# Side-chain replacements in a minibinder against a DUF1659 protein

The target is a DUF1659 domain-containing protein from Lactobacillales, possibly a single domain of it: MDEAKKLHAETSERKVKYDVALDDGKTKTYTLSKINVNLSYEDMDFLVRKIAKLQDVGEVTAIYEVQMNMIH

The starting design is a helical minibinder of 89 residues: NLELRKSIRDIKKFIIILLVDLFKVYNIDVPDADKMINEVEEFSSEDILKVFDVLLKKYEGSKEKQKKIKEAREIIKELLESLEKLKNQ

Predicted starting complex, target first:
């Protein structure tokens, strides 16, 4: 066995996090879990901002995409 | 695409949970909320939006609750329309 196995990365989890500015000036971070598709950043922005408006918690100040990739 | 449908289902379920939790703060009781959450795939966008018609009638005596129901209805409508567009890509 003279050739090393080449490793791959496979996305095992994807989620979106977003920061909201609260009335007292502090920031709270929320998570939208289990996003298993490649959403465009425009779709993420629209969904997150509408979800935050439904939550009635404040203005979105940052949006993050977080991926966990399994190496195997 | 199965993964797209699963993601849309999970986002839709999350949105309904948020709606129910928001309305609890305003003492607005959403009919059949557990059924909608647990069987979300069985409810069309029209079925979900019809819930707001029931709520507007039930709470017609409260201007405050009417306002909250109407505001949430518009947000939910836009979210559901966006999810439908993603589904059809």
């Amino acid at each position: 066995m003279d050739e090393a196995k080449k490793l791959h990365a496979e996305t095992s989890e994807r989620k979106v996090k977003y920061d909201v500015a609260l009335d007292d000036g502090k920031t709270k971070t929320y998570t939208l879990s289990k996003i298993n598709v490649n959403l465009s950043y425009e779709d993420m922005d629209f969904l997150v901002r509408k979800i935050a408006k439904l939550q009635d918690v404040g203005e979105v100040t940052a949006i993050y995409e977080v991926q966990m990739n399994m190496i195997h | 695409n199965l993964e797209l449908r699963k993601s849309i289902r999970d986002i839709k379920k999350f949105i309904i949970i948020l709606l129910v939790d928001l309305f609890k703060v305003y003492n607005i009781d959403v009919p059949d909320a557990d059924k909608m959450i647990n069987e979300v795939e069985e409810f069309s966008s029209e079925d979900i939006l019809k819930v707001f018609d029931v709520l507007l009638k039930k709470y017609e005596g409260s201007k405050e609750k009417q306002k909250k129901i109407k505001e949430a209805r518009e947000i939910i409508k836009e979210l559901l329309e966006s999810l439908e567009k993603l589904k059809n890509q």

The site combines a target helix with a neighbouring strand and loop. The helix presents the nonpolar side chains of F46, L47, I51 and L54, bordered by charged D43, K50 and K53. The strand contributes L32 and leads into the loop carrying N36, V37 and L39.

The starting binder meets this surface with helices 1 and 4. On helix 1, L4 and S7 lie against the target loop, F14 spans target L32 and I51, and L18 and L22 reach target Q55 and L54, respectively. Helix 4 follows the target helix, from binder I75 and I76 beside target L54 to binder L86 beside target L39 and D43.

All structures and changes in binding described here are computed predictions, not measurements. Each mutant is made from the best design so far and compared with it.

1. I75E, in helix 4, ranks far lower than the starting design. The isoleucine rests against target K53 and L54, whereas the glutamate mutant cannot be placed reliably on the target. A nearby lysine might seem to invite an acid, but much of a lysine side chain is hydrocarbon. The likely problem is that a carboxylate replaces nonpolar contact with that stem and with L54.

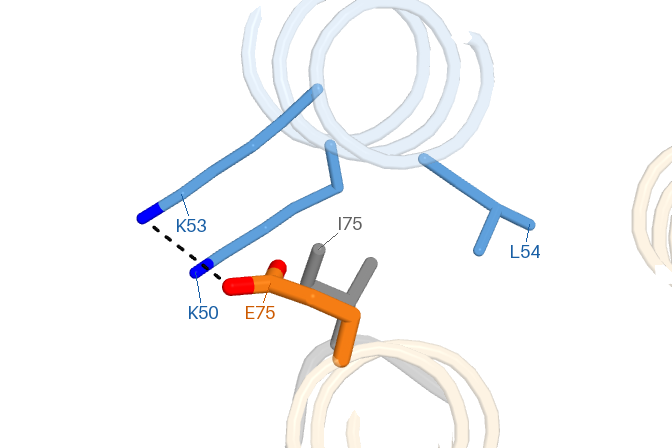
Binder replacement I75E, with the old side chain in gray, the new one in orange, and target K50, K53 and L54 in blue. Only one of the repeated predictions is pictured each time, with dashes for its possible hydrogen bonds; the discussion ignores those that don't recur across predictions.

2. E3L, near the start of helix 1, leaves predicted affinity essentially unchanged. The glutamate only grazes target N36 and V37, and the leucine settles against N36. A nonpolar contact with a polar residue at the rim probably buries too little to matter. The starting design stays.

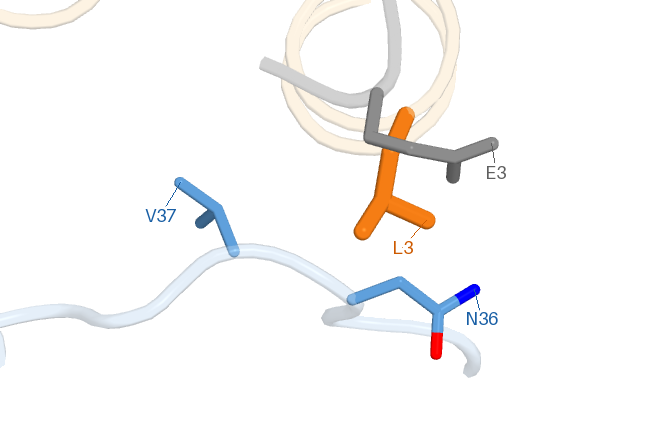
Binder replacement E3L beside target N36 and V37.

3. With L79E, predicted affinity is far lower. Binder L79 sits on helix 4 among target L47, K50 and I51, and its replacement leaves no dependable model of the complex. Glutamate here would have to shed water to enter a largely hydrophobic patch, a cost that the nearby K50 apparently cannot repay.

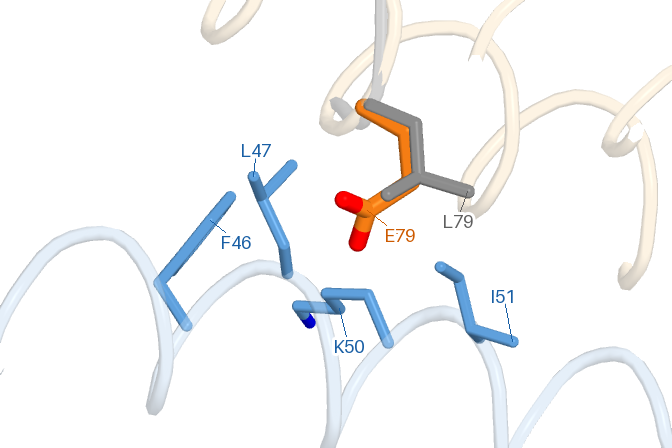
Binder replacement L79E, overlaid on the earlier design's pose, with target F46, L47, K50 and I51.

4. E78H, one position earlier on helix 4, scores far below the starting design. The glutamate forms a salt bridge with target K50, while the histidine mutant has no well-defined docking position. Histidine is mostly uncharged at neutral pH, so loss of the charge pair is the simplest reading. An acid thus seems to suit position 78, although it is poorly tolerated next door.

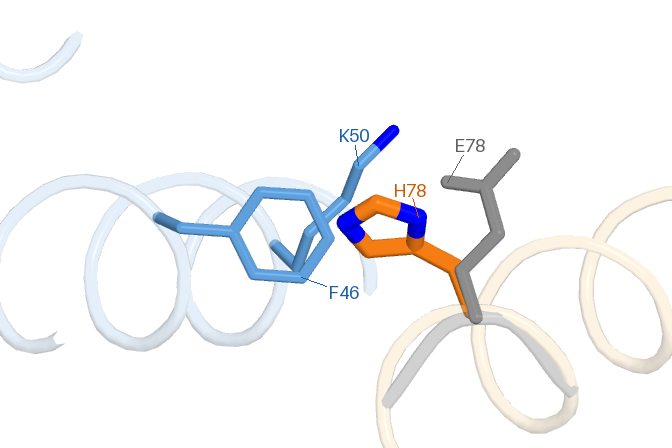
Binder replacement E78H, overlaid on the earlier design's pose, with target F46 and K50.

5. L86A underperforms in silico. The leucine, toward the end of helix 4, contacts target L39 and D43, and with alanine the binder's placement becomes uncertain. A methyl group is presumably too short to cover L39, though the penalty is smaller than those of the preceding helix 4 replacements.

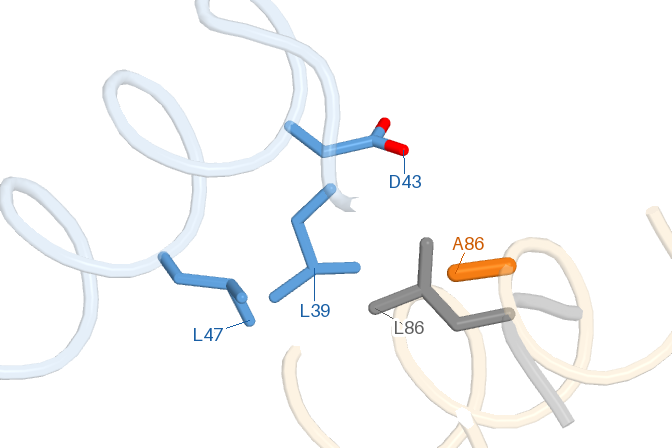
Binder replacement L86A with target L39, D43 and L47.

6. V25R, late in helix 1, ranks far higher and becomes the best design so far. The valine makes no consistent contact, but the arginine hydrogen-bonds to the backbone of target Q55 and D56, where the target helix gives way to a loop. Helix ends of this kind expose carbonyl oxygens, good partners for a long, positively charged donor. Binder I15 also gains contact with target I51, and binder L19 with target L54, suggesting that the arginine helps seat helix 1.

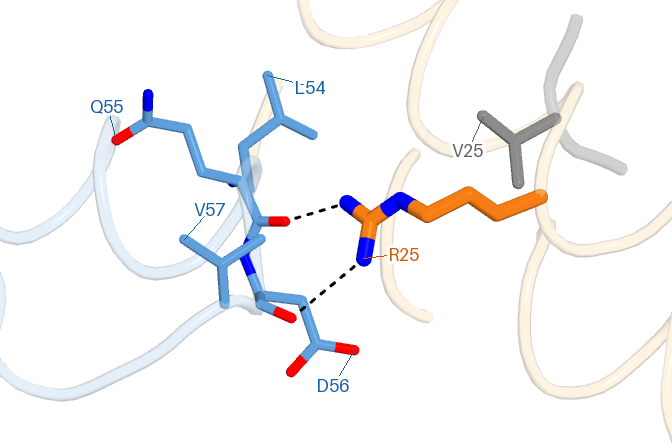
Binder replacement V25R with target L54, Q55, D56 and V57.

7. R25L scores far below the new best design. Leucine finds no lasting partner on the target, and the backbone hydrogen bonds disappear. The contacts just gained by binder I15 and L19 go too, as does that of binder L79 with target I51. Like valine, leucine has no side-chain donor, which supports the idea that polar bonding here steadies the packing elsewhere. R25 is kept.

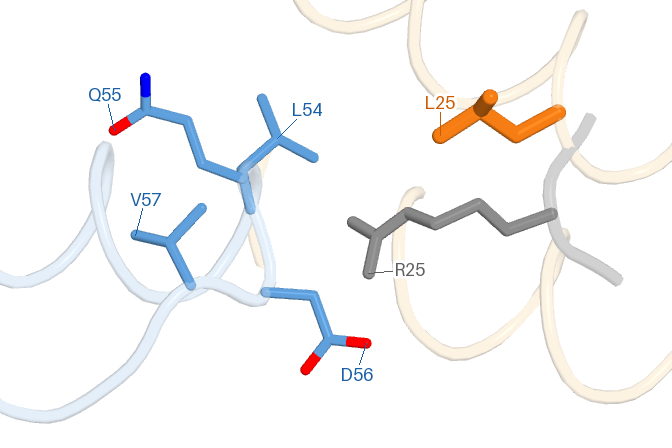
Binder replacement R25L with target L54, Q55, D56 and V57.

8. Q89R, at the binder's C terminus, ranks about level with the best design so far. The glutamine hardly reaches target D43, whereas the arginine forms a salt bridge with it. An exposed ion pair on a mobile terminus may gain little once competition from water and lost flexibility are paid for. The replacement is not carried forward.

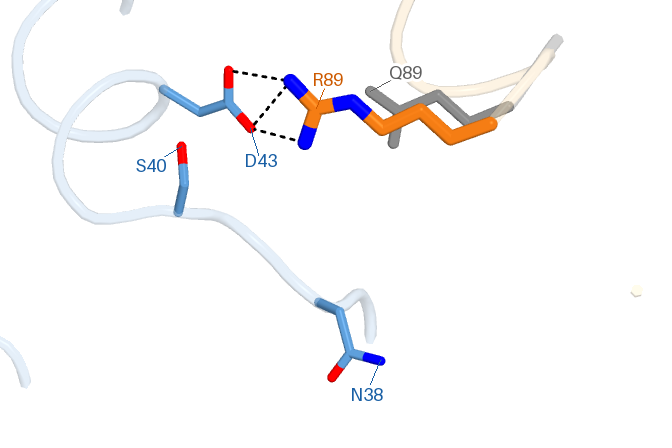
Binder replacement Q89R near target N38, S40 and D43.

9. Predicted affinity is higher with L18S, which joins V25R in the best design so far. The leucine, midway along helix 1, lies against target L54 and Q55, while the serine only brushes these and I51. The gains appear elsewhere: binder S7 adds packing and a backbone hydrogen bond at target V37, and binder F14 reaches target Y30. The smaller side chain may let helix 1 settle closer to the strand and loop.

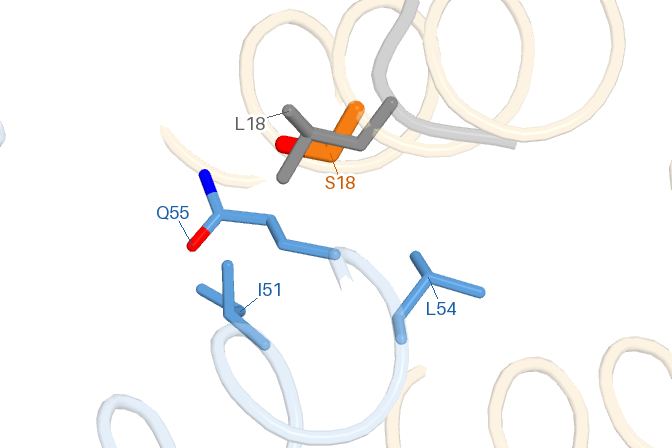
Binder replacement L18S with target I51, L54 and Q55.

10. The double mutant R25Q/I75Y ranks far lower. It replaces both the arginine bonded to the backbone of target Q55 and D56 and the isoleucine lying on target K53 and L54, and no trustworthy arrangement of the complex emerges. Glutamine has less reach than arginine and no charge, and tyrosine may be too bulky for position 75. Neither replacement is tested alone, so the loss cannot be apportioned.

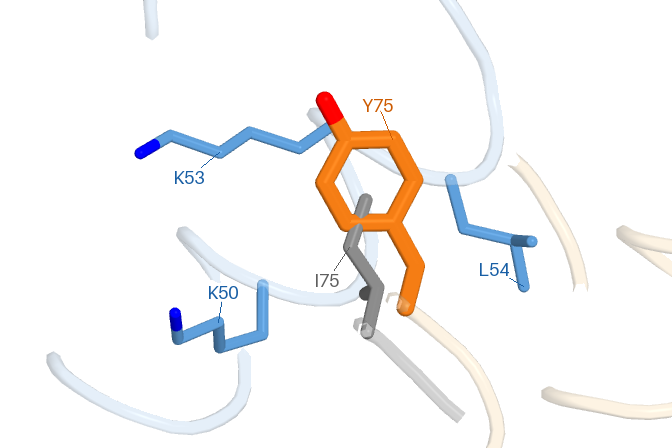
Binder replacement I75Y with target K50, K53 and L54.

11. F14L/S82V underperforms by a wide margin in silico. On helix 1, leucine keeps the phenylalanine's contacts with target L32 and I51 but misses Y30. On helix 4, valine retains the serine's contact with target F46 and adds L47. Binder S18 now meets target L54 and binder K85 pairs with target D43, but binder L4 leaves target V37, and binder S7 loses its hydrogen bonds to the N36 and V37 backbone. The start of helix 1 seems to loosen from the loop, though either replacement could be responsible.

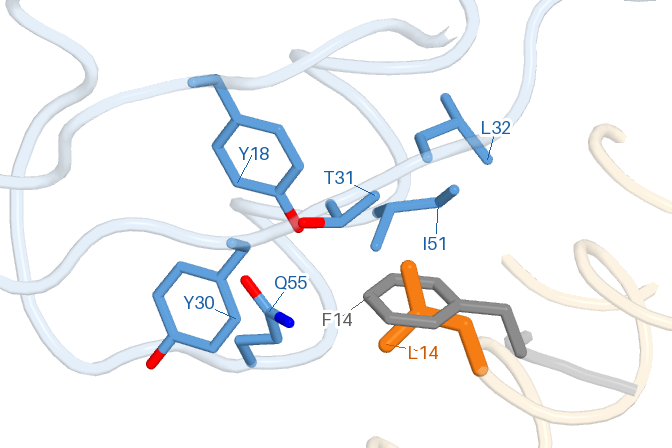
Binder replacement F14L with target Y18, Y30, T31, L32, I51 and Q55.

12. S7A makes no appreciable difference to the ranking, and serine is retained. The serine hydrogen-bonds to the backbone of target N36 and V37. Alanine cannot, but it keeps the contact with V37 and adds target I35, while binder F14 picks up target Y18. Close packing by a small residue appears able to stand in for the hydroxyl's bonds.

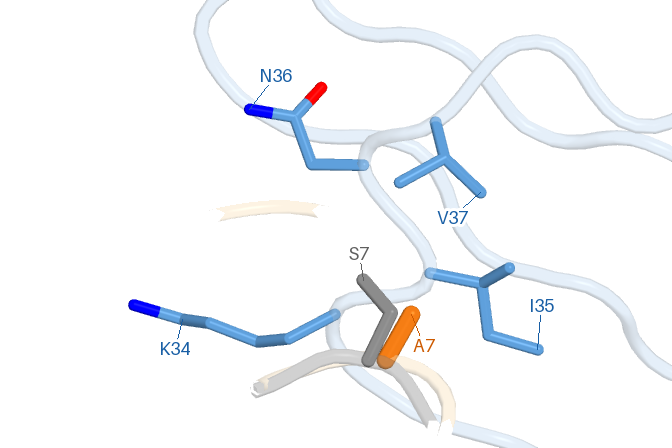
Binder replacement S7A against target K34, I35, N36 and V37.

13. R25Y scores below the best design so far. Tyrosine makes no persistent contact in place of the arginine's bonds to target Q55 and D56, and binder S7 loses its hydrogen bond to the target V37 backbone. Size and a hydroxyl seem insufficient here, probably because a rigid, neutral ring cannot present a donor as flexible, charged arginine does.

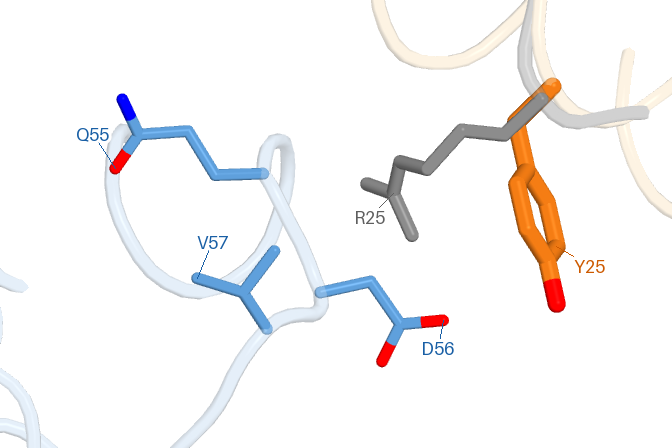
Binder replacement R25Y with target Q55, D56 and V57.

14. For S7N/R25Y, predicted affinity is far lower. Y25 again fails to engage the target. The asparagine touches target I35 and N36 but lacks the serine's backbone hydrogen bonds and its contact with V37. Binder F14 also loses target Y30, and a salt bridge from binder K68 to target D56 breaks. Since R25Y alone costs less, S7N appears to add a penalty, at least in this background. Alanine is tolerated at position 7, so the extra bulk is a likelier cause than the missing bonds alone.

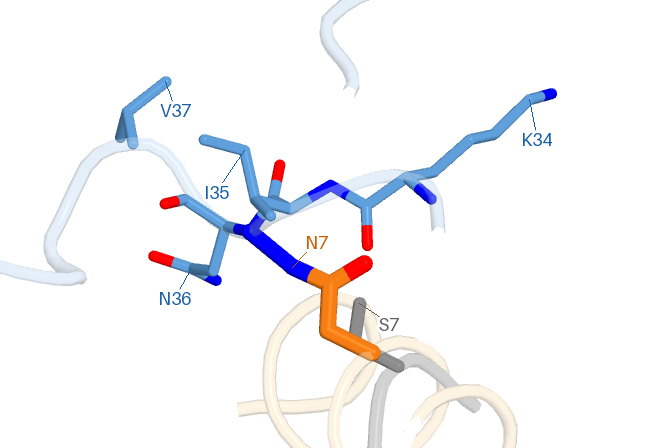
Binder replacement S7N against target K34, I35, N36 and V37.

15. I15L, in the middle of helix 1, ranks lower. Both isomers contact target I51, and the only contact lost is a distant one, between binder L86 and target D43. The contacts do not really explain this result, although the different branching could alter how the helices fit together. I15 stays.

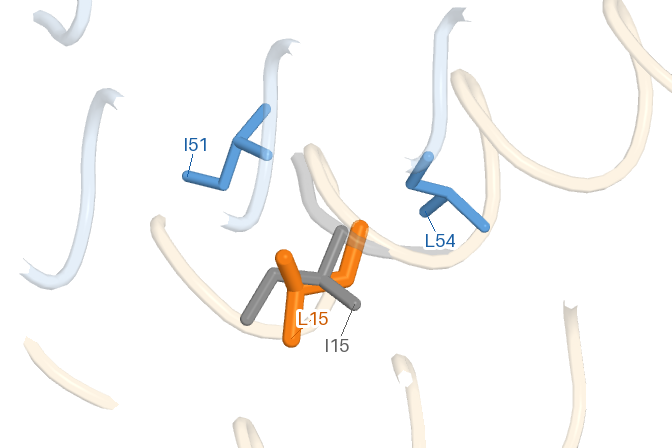
Binder replacement I15L with target I51 and L54.

16. D10R/S82F outperforms the best design so far in silico, and both replacements are kept. On helix 1, the aspartate only skims target K34, whereas the arginine lies along it and hydrogen-bonds to its backbone, despite their like charges. On helix 4, the serine meets only target F46, while the phenylalanine covers D43, F46 and L47. Binder S7 gains target I35 and binder I11 gains target L47. In exchange, binder S7 gives up its hydrogen bond to target V37, binder L79 leaves target L47, and binder L86 leaves target D43. The new backbone bond and the fuller hydrophobic cover are both plausible contributors, but no mutant separates them.

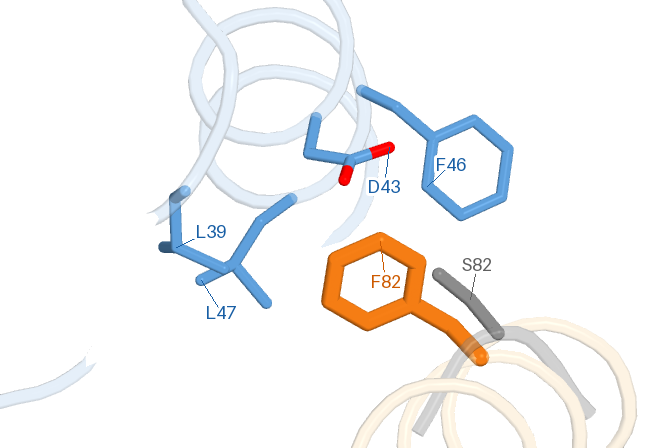
Binder replacement S82F with target L39, D43, F46 and L47.

The best design overall carries D10R/L18S/V25R/S82F: NLELRKSIRRIKKFIIISLVDLFKRYNIDVPDADKMINEVEEFSSEDILKVFDVLLKKYEGSKEKQKKIKEAREIIKELLEFLEKLKNQ

It ranks far higher than the starting design, and its interface is predicted with confidence. In this model, binder S18 hydrogen-bonds to target Q55, and binder E3 to target N36.

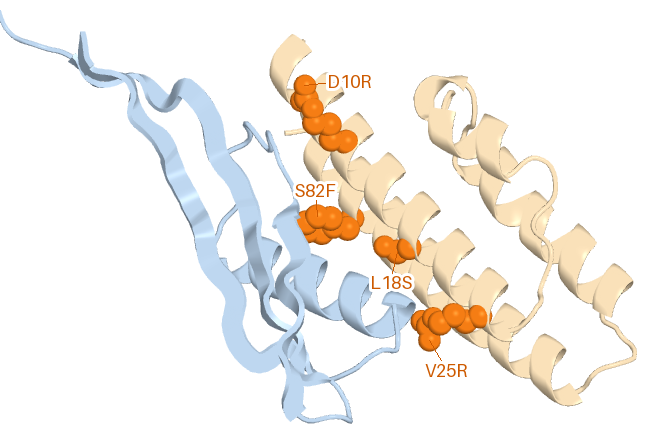
The whole final complex, with the target in pale blue, the binder in pale orange, and the side chains from D10R, L18S, V25R and S82F as orange spheres.

Against this target, the predictions favor a nonpolar face along the target helix. Binder I75, I76 and L19 cover target L54, binder I15 and L79 meet target I51, and binder L86 reaches target L39. Binder F14 links I51 to the target strand at Y30 and L32. Isoleucine is preferred to leucine at position 15, while the case for phenylalanine at 14 and 82 rests on double mutants.

Around that face, they favor well-placed polar groups. The clearest are arginine at binder position 25, bonding to the backbone of target Q55 and D56, and glutamate at 78, paired with target K50. Arginine at 10, against target K34, is favored in combination with F82. Small side chains suit positions 7 and 18, with serine or alanine at the former and serine over leucine at the latter.

The replacements to avoid in the binder, by these predictions, are acids at 75 or 79, loss of the acid at 78, shortening of L86, nonpolar or aromatic residues at 25, and probably added bulk at 7. The extra contacts tried near the termini, at positions 3 and 89, bring no clear gain in predicted affinity.